# Editing a minibinder against phosphoribosyl-ATP pyrophosphatase

The target is a bacterial phosphoribosyl-ATP pyrophosphatase.

Target sequence: MGVSKKLTKKDYKFLIELEELLYERKEDMPKGSYTTSMYKKGLDKIAQKVGEEAVETVIASKNEGDGETIAEAADLMFHLMLLLAEKEIPMHKVIKLLRKRHSKGDHKHIGE

Starting binder sequence: MTPEEIEAEARRIVADPVIKNAVFAFHLIFHPESGLTAEQLAALDDEESLVIVREFLRQHSRDREEQERYGLGGGF

Modelled complex:
């Protein structure tokens, strides 16, 4: 009946570790790292990659099957995390805002 | 992507205005040096649109290849 739809603890742990790595790479700037090359290119290139991967996700979503959509969504997520790290915005603040919107703390829904 | 894969995908994109327009929006935002306006992009015929879309796909393919070179052995 299809693939499991639940995130695992391994999945959450990887997102935490990835964010930590992106911040470490800002300090260490190791040679041979894609992340280093992107930080060196700067915010404009990183933002362009976010835009590119968003468009690729739109394109992939209209193909049959899941594989391309998963690949482009993964690239989009990675580059969005990279953009947040470049700007020194922790993922926690993004998630906090989403939680607040769900609780209706920041926004009033019309007809509520 | 091979040149044949790029051509096939570009033709699929141009044939679907929703995805074509997503690529055109990207072009407007990130390639202002082309000097093309939204009005000029909207006026392109299919062959002219393919030029824009092929280049978008080539850029993505080059970027993915670069990313994969750094990822040998599974690292970021």

All structures and binding changes here come from computer prediction, not from measurements in the lab.

## Y70N

What happens when Y70N puts a small polar side chain in the binder's fourth helix? The edit is predicted to be deleterious. Tyrosine lies against the target's G32, S33, Y34 and S37, whereas asparagine cannot be placed with confidence. This patch may need a broader, less polar surface than asparagine offers. The starting design stays.

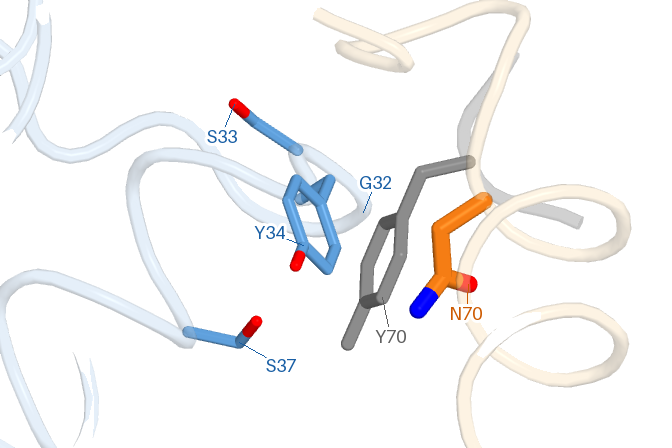
Y70N beside target G32, S33, Y34 and S37, with the old side chain gray, the new one orange and target residues blue. Throughout, dashed lines are the polar contacts of just the one model drawn; only those that persist from model to model count as bonds in the text.

## Q67M+Y70L+L72Y

How does Q67M+Y70L+L72Y fare, at the end of that helix and in the tail beyond? This candidate is a better predicted binder. M67 keeps glutamine's contact with target Y34. L70 gives up target S33 and S37 but still meets G32 and Y34, and forms a hydrogen bond between its backbone and that of Y34. Where L72 had no steady partner, Y72 rests against target Y34, D75 and F78 and hydrogen-bonds to D75.

Binder G75 and F76 gain backbone hydrogen bonds to target R25 and T35 respectively, while binder R64 loses its salt bridge to target E72. Surrounding the target's Y34 ring with hydrophobic side chains plausibly helps, though no single edit can take the credit. All three carry forward.

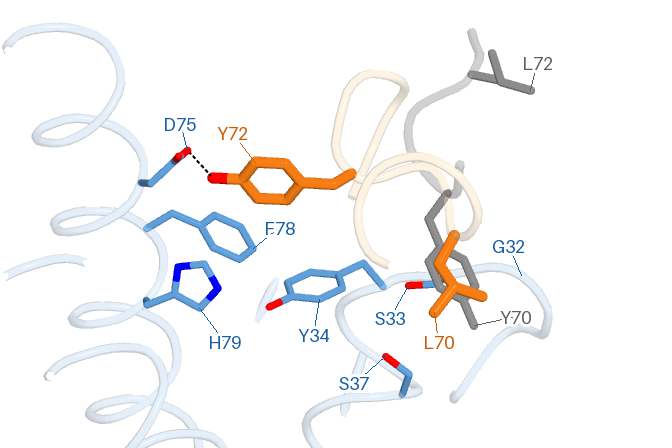
Y70L and L72Y with target residues including G32, Y34, D75 and F78.

## E9M+F30Y

What does E9M+F30Y do in the binder's first and second helices? Predicted affinity is lower. Position 9 only grazes the target with either side chain. F30 sits against target A47 and Q48, but Y30 keeps only Q48, and binder I19 loses target V58. The added hydroxyl may fit poorly beside the small, nonpolar A47, although either edit could be responsible. Neither is kept.

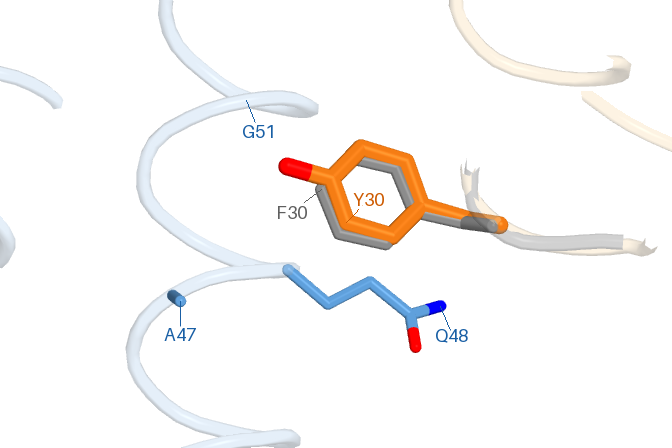
F30Y near target A47, Q48 and G51.

## I13V+F76M

Does I13V+F76M, in the first helix and at the binder's C-terminus, help or hurt? The pair is computed to be unfavorable. V13 touches target I59 just as isoleucine does. F76, however, nestles against target L18, L21 and F78, with backbone hydrogen bonds involving R25, S33 and T35, while M76 holds no steady contact. Binder L70 and Y72 also lose their hydrogen bonds to the target. The flat, rigid ring seems to anchor the tail in a way flexible methionine does not. The pair is dropped.

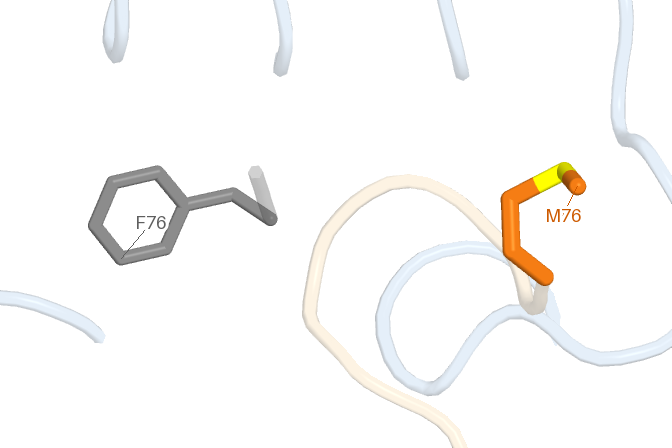
F76M, with the old binder laid onto the new pose and no target residue close enough to draw.

## R12Q+F30K

What about R12Q+F30K, in the first two helices? This candidate is a poorer predicted binder. R12 hydrogen-bonds to target N63, while the shorter Q12 finds no lasting partner. K30 keeps target Q48 but loses A47, and binder I19 again loses target V58. New contacts appear at binder F56, H60 and Y72, but apparently do not compensate. Lysine may be a weak substitute for a nonpolar ring here, though the two edits cannot be separated. Both are discarded.

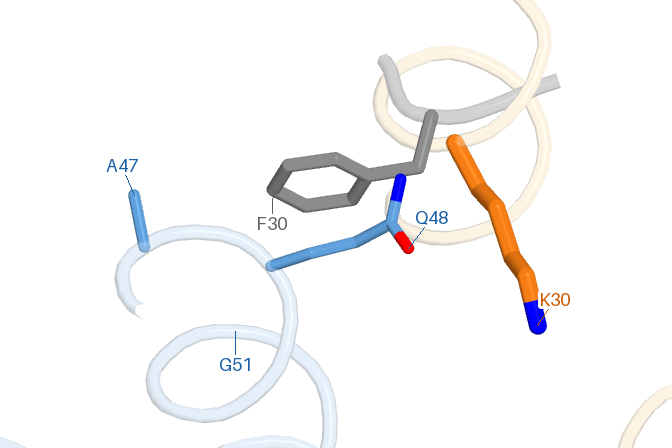
F30K near target A47, Q48 and G51.

## I13V

How does I13V do by itself? It is predicted to be beneficial. Valine is one carbon smaller than isoleucine and leans on the same target residue, I59, so the contacts do not explain the gain. The result does point to F76M as the likely problem in the earlier pairing. V13 joins the best design so far.

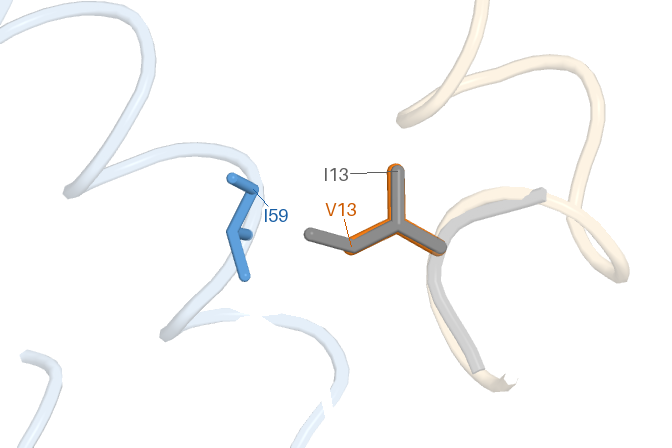
I13V next to target I59.

## E9K+I19L

What follows from E9K+I19L, a charge reversal in the first helix and an isomer swap in the second? Predicted affinity is higher. Glutamate at position 9 hardly reaches the target, whereas K9 forms a salt bridge with target E56. L19 meets target V58, I59 and K62, as isoleucine does. A positive charge beside an acidic stretch of the target is the more visible explanation, but leucine's shape may contribute too. Both edits are kept.

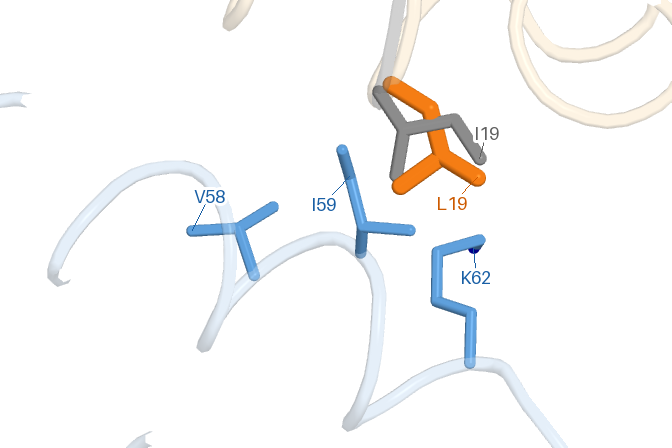
I19L against target V58, I59 and K62.

## R12Q+M67I

How does R12Q+M67I, in the first and fourth helices, compare? It is predicted to be strongly deleterious. R12 by now only brushes target N63, and Q12 hydrogen-bonds to it. I67 still touches target Y34, but binder L70 and Y72 both lose their hold on that residue, including the L70 backbone hydrogen bond.

Isoleucine branches close to the backbone and may crowd a cluster that slender methionine fits. That remains an inference, since R12Q has now appeared in two unfavorable pairs. Neither edit is kept.

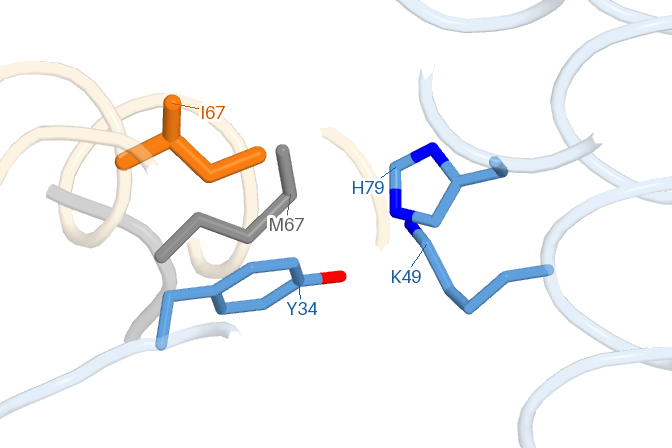
M67I with target Y34, K49 and H79.

## E66A

What is the effect of E66A, which removes a charge from the fourth helix? The candidate is a much poorer predicted binder. E66 makes only a glancing contact with target K41, and alanine has no steady one. Elsewhere, binder L70 loses target G32 and its backbone bond to Y34, and binder D16 loses close contact with target K62.

The glutamate forms a salt bridge with K41 in the starting design, and its charge may still help position the helix. Its faint direct contact does not account for so large a drop. E66 stays.

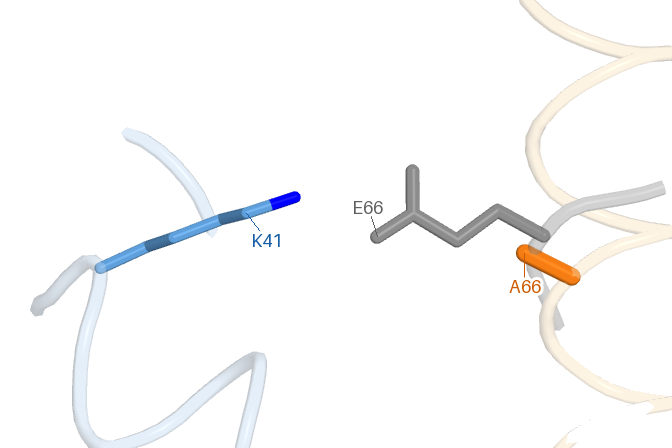
E66A near target K41.

## R12L+E66Q

And R12L+E66Q, which makes both of these positions uncharged? The combination is predicted to be harmful. L12 loses arginine's slight contact with target N63, while Q66 skims target K41 much as glutamate does. The result fits a role for negative charge at position 66, but the contacts say little and R12L could also be the cause. The best design so far is unchanged.

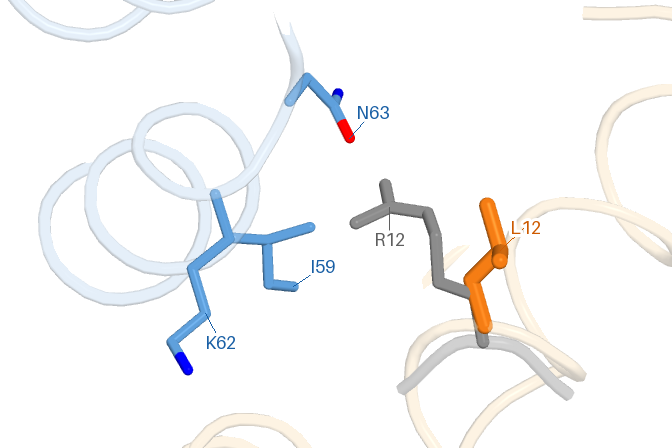
R12L near target I59, K62 and N63.

## F26Y+G74Q

What does F26Y+G74Q bring to the second helix and the tail? It is computed to be favorable. Y26 keeps phenylalanine's contacts with target Q48, G51, E52 and V55 and adds a hydrogen bond to Q48. This site appears to suit tyrosine, with the ring lying over the target's tiny G51 and a polar partner within reach.

Position 74 has no steady target contact before or after. Still, binder F76 gains backbone hydrogen bonds with target R25 and Y34, while binder L70 lets go of target G32, so replacing flexible glycine may help settle the tail. Both edits carry forward.

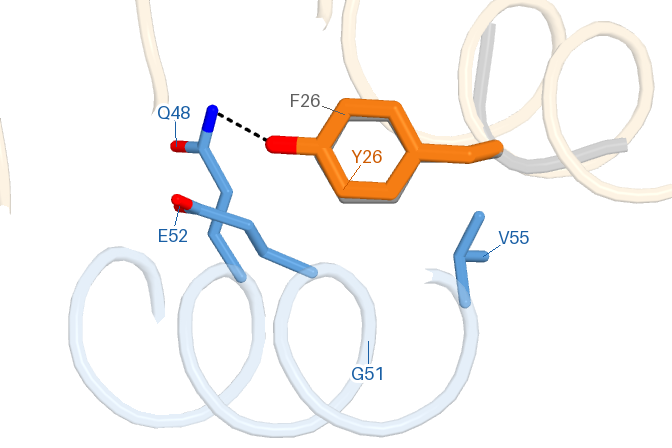
F26Y against target Q48, G51, E52 and V55.

## K20R

Does K20R, in the second helix, make a difference? It is predicted to be neutral. Neither side chain engages the target steadily, and the positive charge is preserved. The best design so far retains K20.

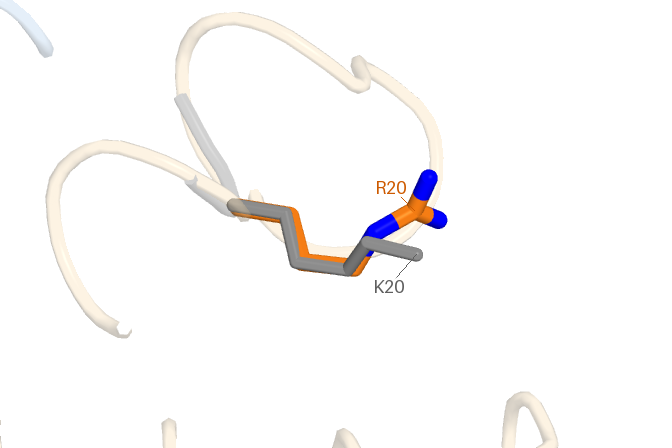
K20R, with no target residue close enough to draw.

## K20R+D45N+H60R

What if K20R+D45N+H60R adds edits in a loop and the fourth helix? Predicted affinity is about the same. Positions 20 and 45 remain without steady target contacts. H60 hydrogen-bonds to target E52 and lies against E52 and E56, while R60 forms salt bridges with target E52, E53, E56, E72 and D75.

The arginine also comes close to the target's positively charged K49, and binder D63 switches its salt bridge from K49 to target K45. Repulsion and the cost of stripping water from charged groups may offset the new attractions. None of these edits is adopted.

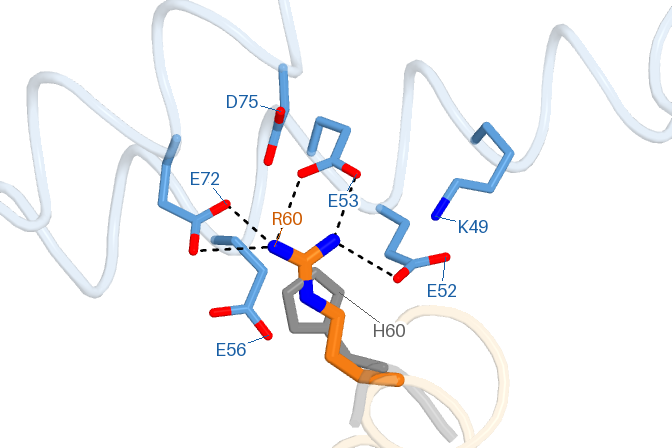
H60R among target K49, E52, E53, E56, E72 and D75.

## V13L+F30W+D63E

How does V13L+F30W+D63E fare, with a larger side chain in each of three helices? The set is computed to be unfavorable. L13 keeps valine's contact with target I59. W30 meets target Q48 and G51 but loses A47, and E63 pairs with target K45 in place of K49. Binder D16 and F56 lose close contact with target K62 and E52 respectively. The extra bulk may nudge the helices out of position, but no one edit can be blamed. All are dropped.

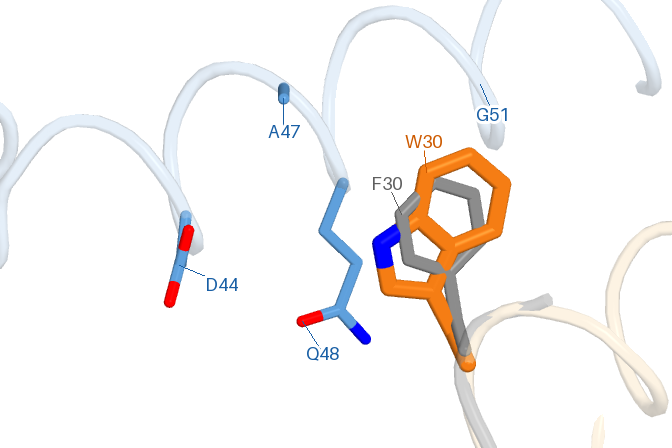
F30W near target D44, A47, Q48 and G51.

## S49A+H60R

What does S49A+H60R do within the fourth helix? It is predicted to be harmless, with no clear gain. Binder position 49 has no steady target contact as serine or alanine. R60 again trades histidine's hydrogen bond for salt bridges across the acidic patch, approaches target K49, and is accompanied by the loss of binder D63's bridge to that lysine. Added salt bridges need not raise predicted affinity. S49 and H60 remain.

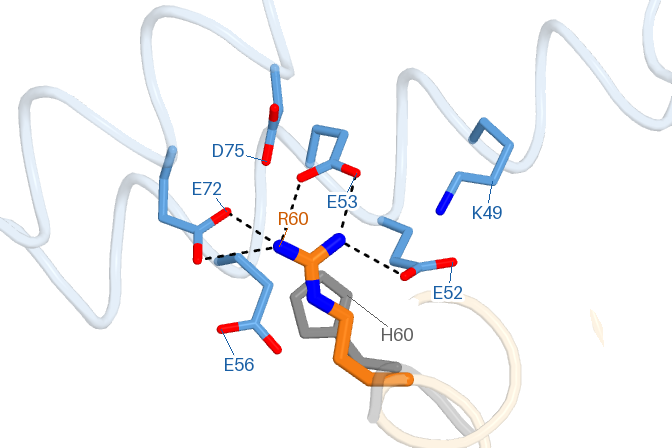
H60R with target K49 and the acidic E52, E53, E56, E72 and D75.

## R64M

What happens when R64M removes a positive charge one helical turn further on? The edit is predicted to be neutral. R64 forms a salt bridge with target D75, whereas methionine only brushes E53 and D75. That bridge seems to contribute little overall, perhaps because water competes for both charges. With no gain, R64 stays.

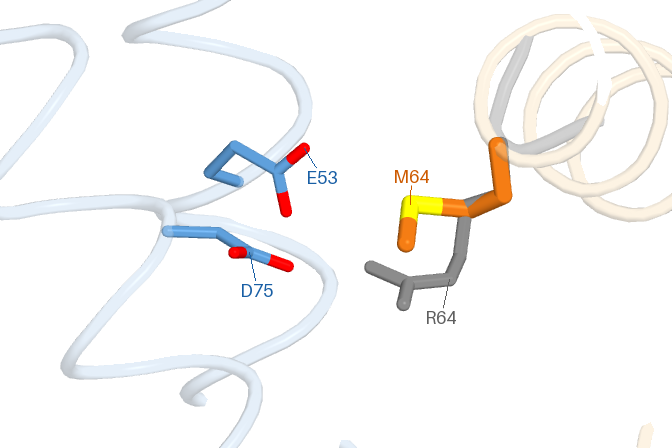
R64M near target E53 and D75.

## K9R+F30Y+Y72D

How does K9R+F30Y+Y72D, spanning the first two helices and the tail, turn out? Predicted affinity is far lower. R9 pairs with target E68 in place of E56, and Y30 again loses target A47. D72 keeps none of tyrosine's contacts with target Y34, D75 and F78. Binder L70 and F76 also lose backbone-to-backbone hydrogen bonds with the target's Y34–T35 segment.

Aspartate removes an aromatic surface and brings negative charge to a site beside target D75, making it a likely culprit, though it is not tested alone. The candidate is set aside.

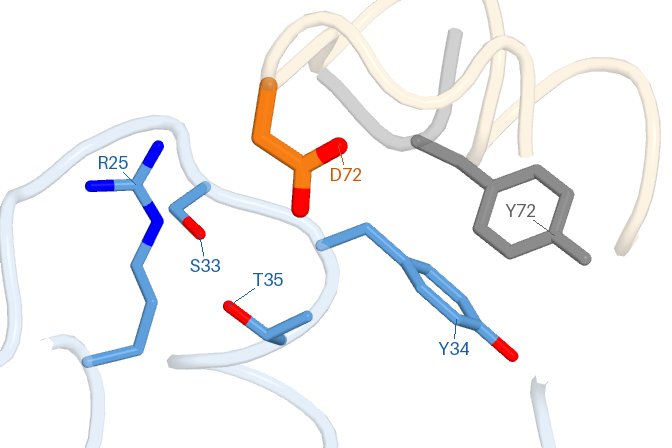
Y72D, with the old binder laid onto the new pose, near target R25, S33, Y34 and T35.

## What this target wants from a binder

The best design overall carries E9K+I13V+I19L+F26Y+Q67M+Y70L+L72Y+G74Q. It is a much better predicted binder than the start, and its interface is modelled with confidence.

Final binder sequence: MTPEEIEAKARRVVADPVLKNAVFAYHLIFHPESGLTAEQLAALDDEESLVIVREFLRQHSRDREEMERLGYGQGF

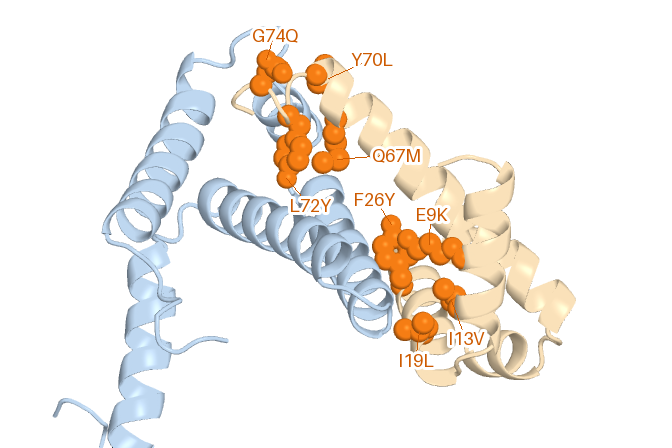
The final complex, with the target pale blue, the binder pale orange and side chains that differ from the start as orange spheres.

The predictions favor a hydrophobic cluster around target Y34, made by binder M67, L70 and Y72, with Y72 also hydrogen-bonding to target D75. Binder F76 appears to anchor the tail against target L18 and F78, supported by backbone hydrogen bonds. Each candidate with a large predicted drop loses the backbone bond between binder L70 and target Y34. Asparagine at 70 and alanine at 66 are each unfavorable alone, and I67, D72 and M76 are suspect in combination.

Along the target helix from A47 to K62, the predictions favor aliphatic binder side chains at 13 and 19, valine in particular at 13, and aromatic rings at 26 and 30. Tyrosine suits position 26, where it can hydrogen-bond to target Q48. Phenylalanine looks safest at 30, since every replacement loses target A47 and belongs to a poorer predicted binder, though always alongside other edits. Binder F56, never edited, covers target E52, V55 and E56.

For charges, the favored design pairs binder K9, D16 and D63 with target E56, K62 and K49 respectively, and keeps glutamate at 66. Arginine brings no clear predicted advantage over histidine at 60 or methionine at 64, so preserving the hydrophobic fit and the tail's backbone bonds looks more valuable than adding salt bridges there.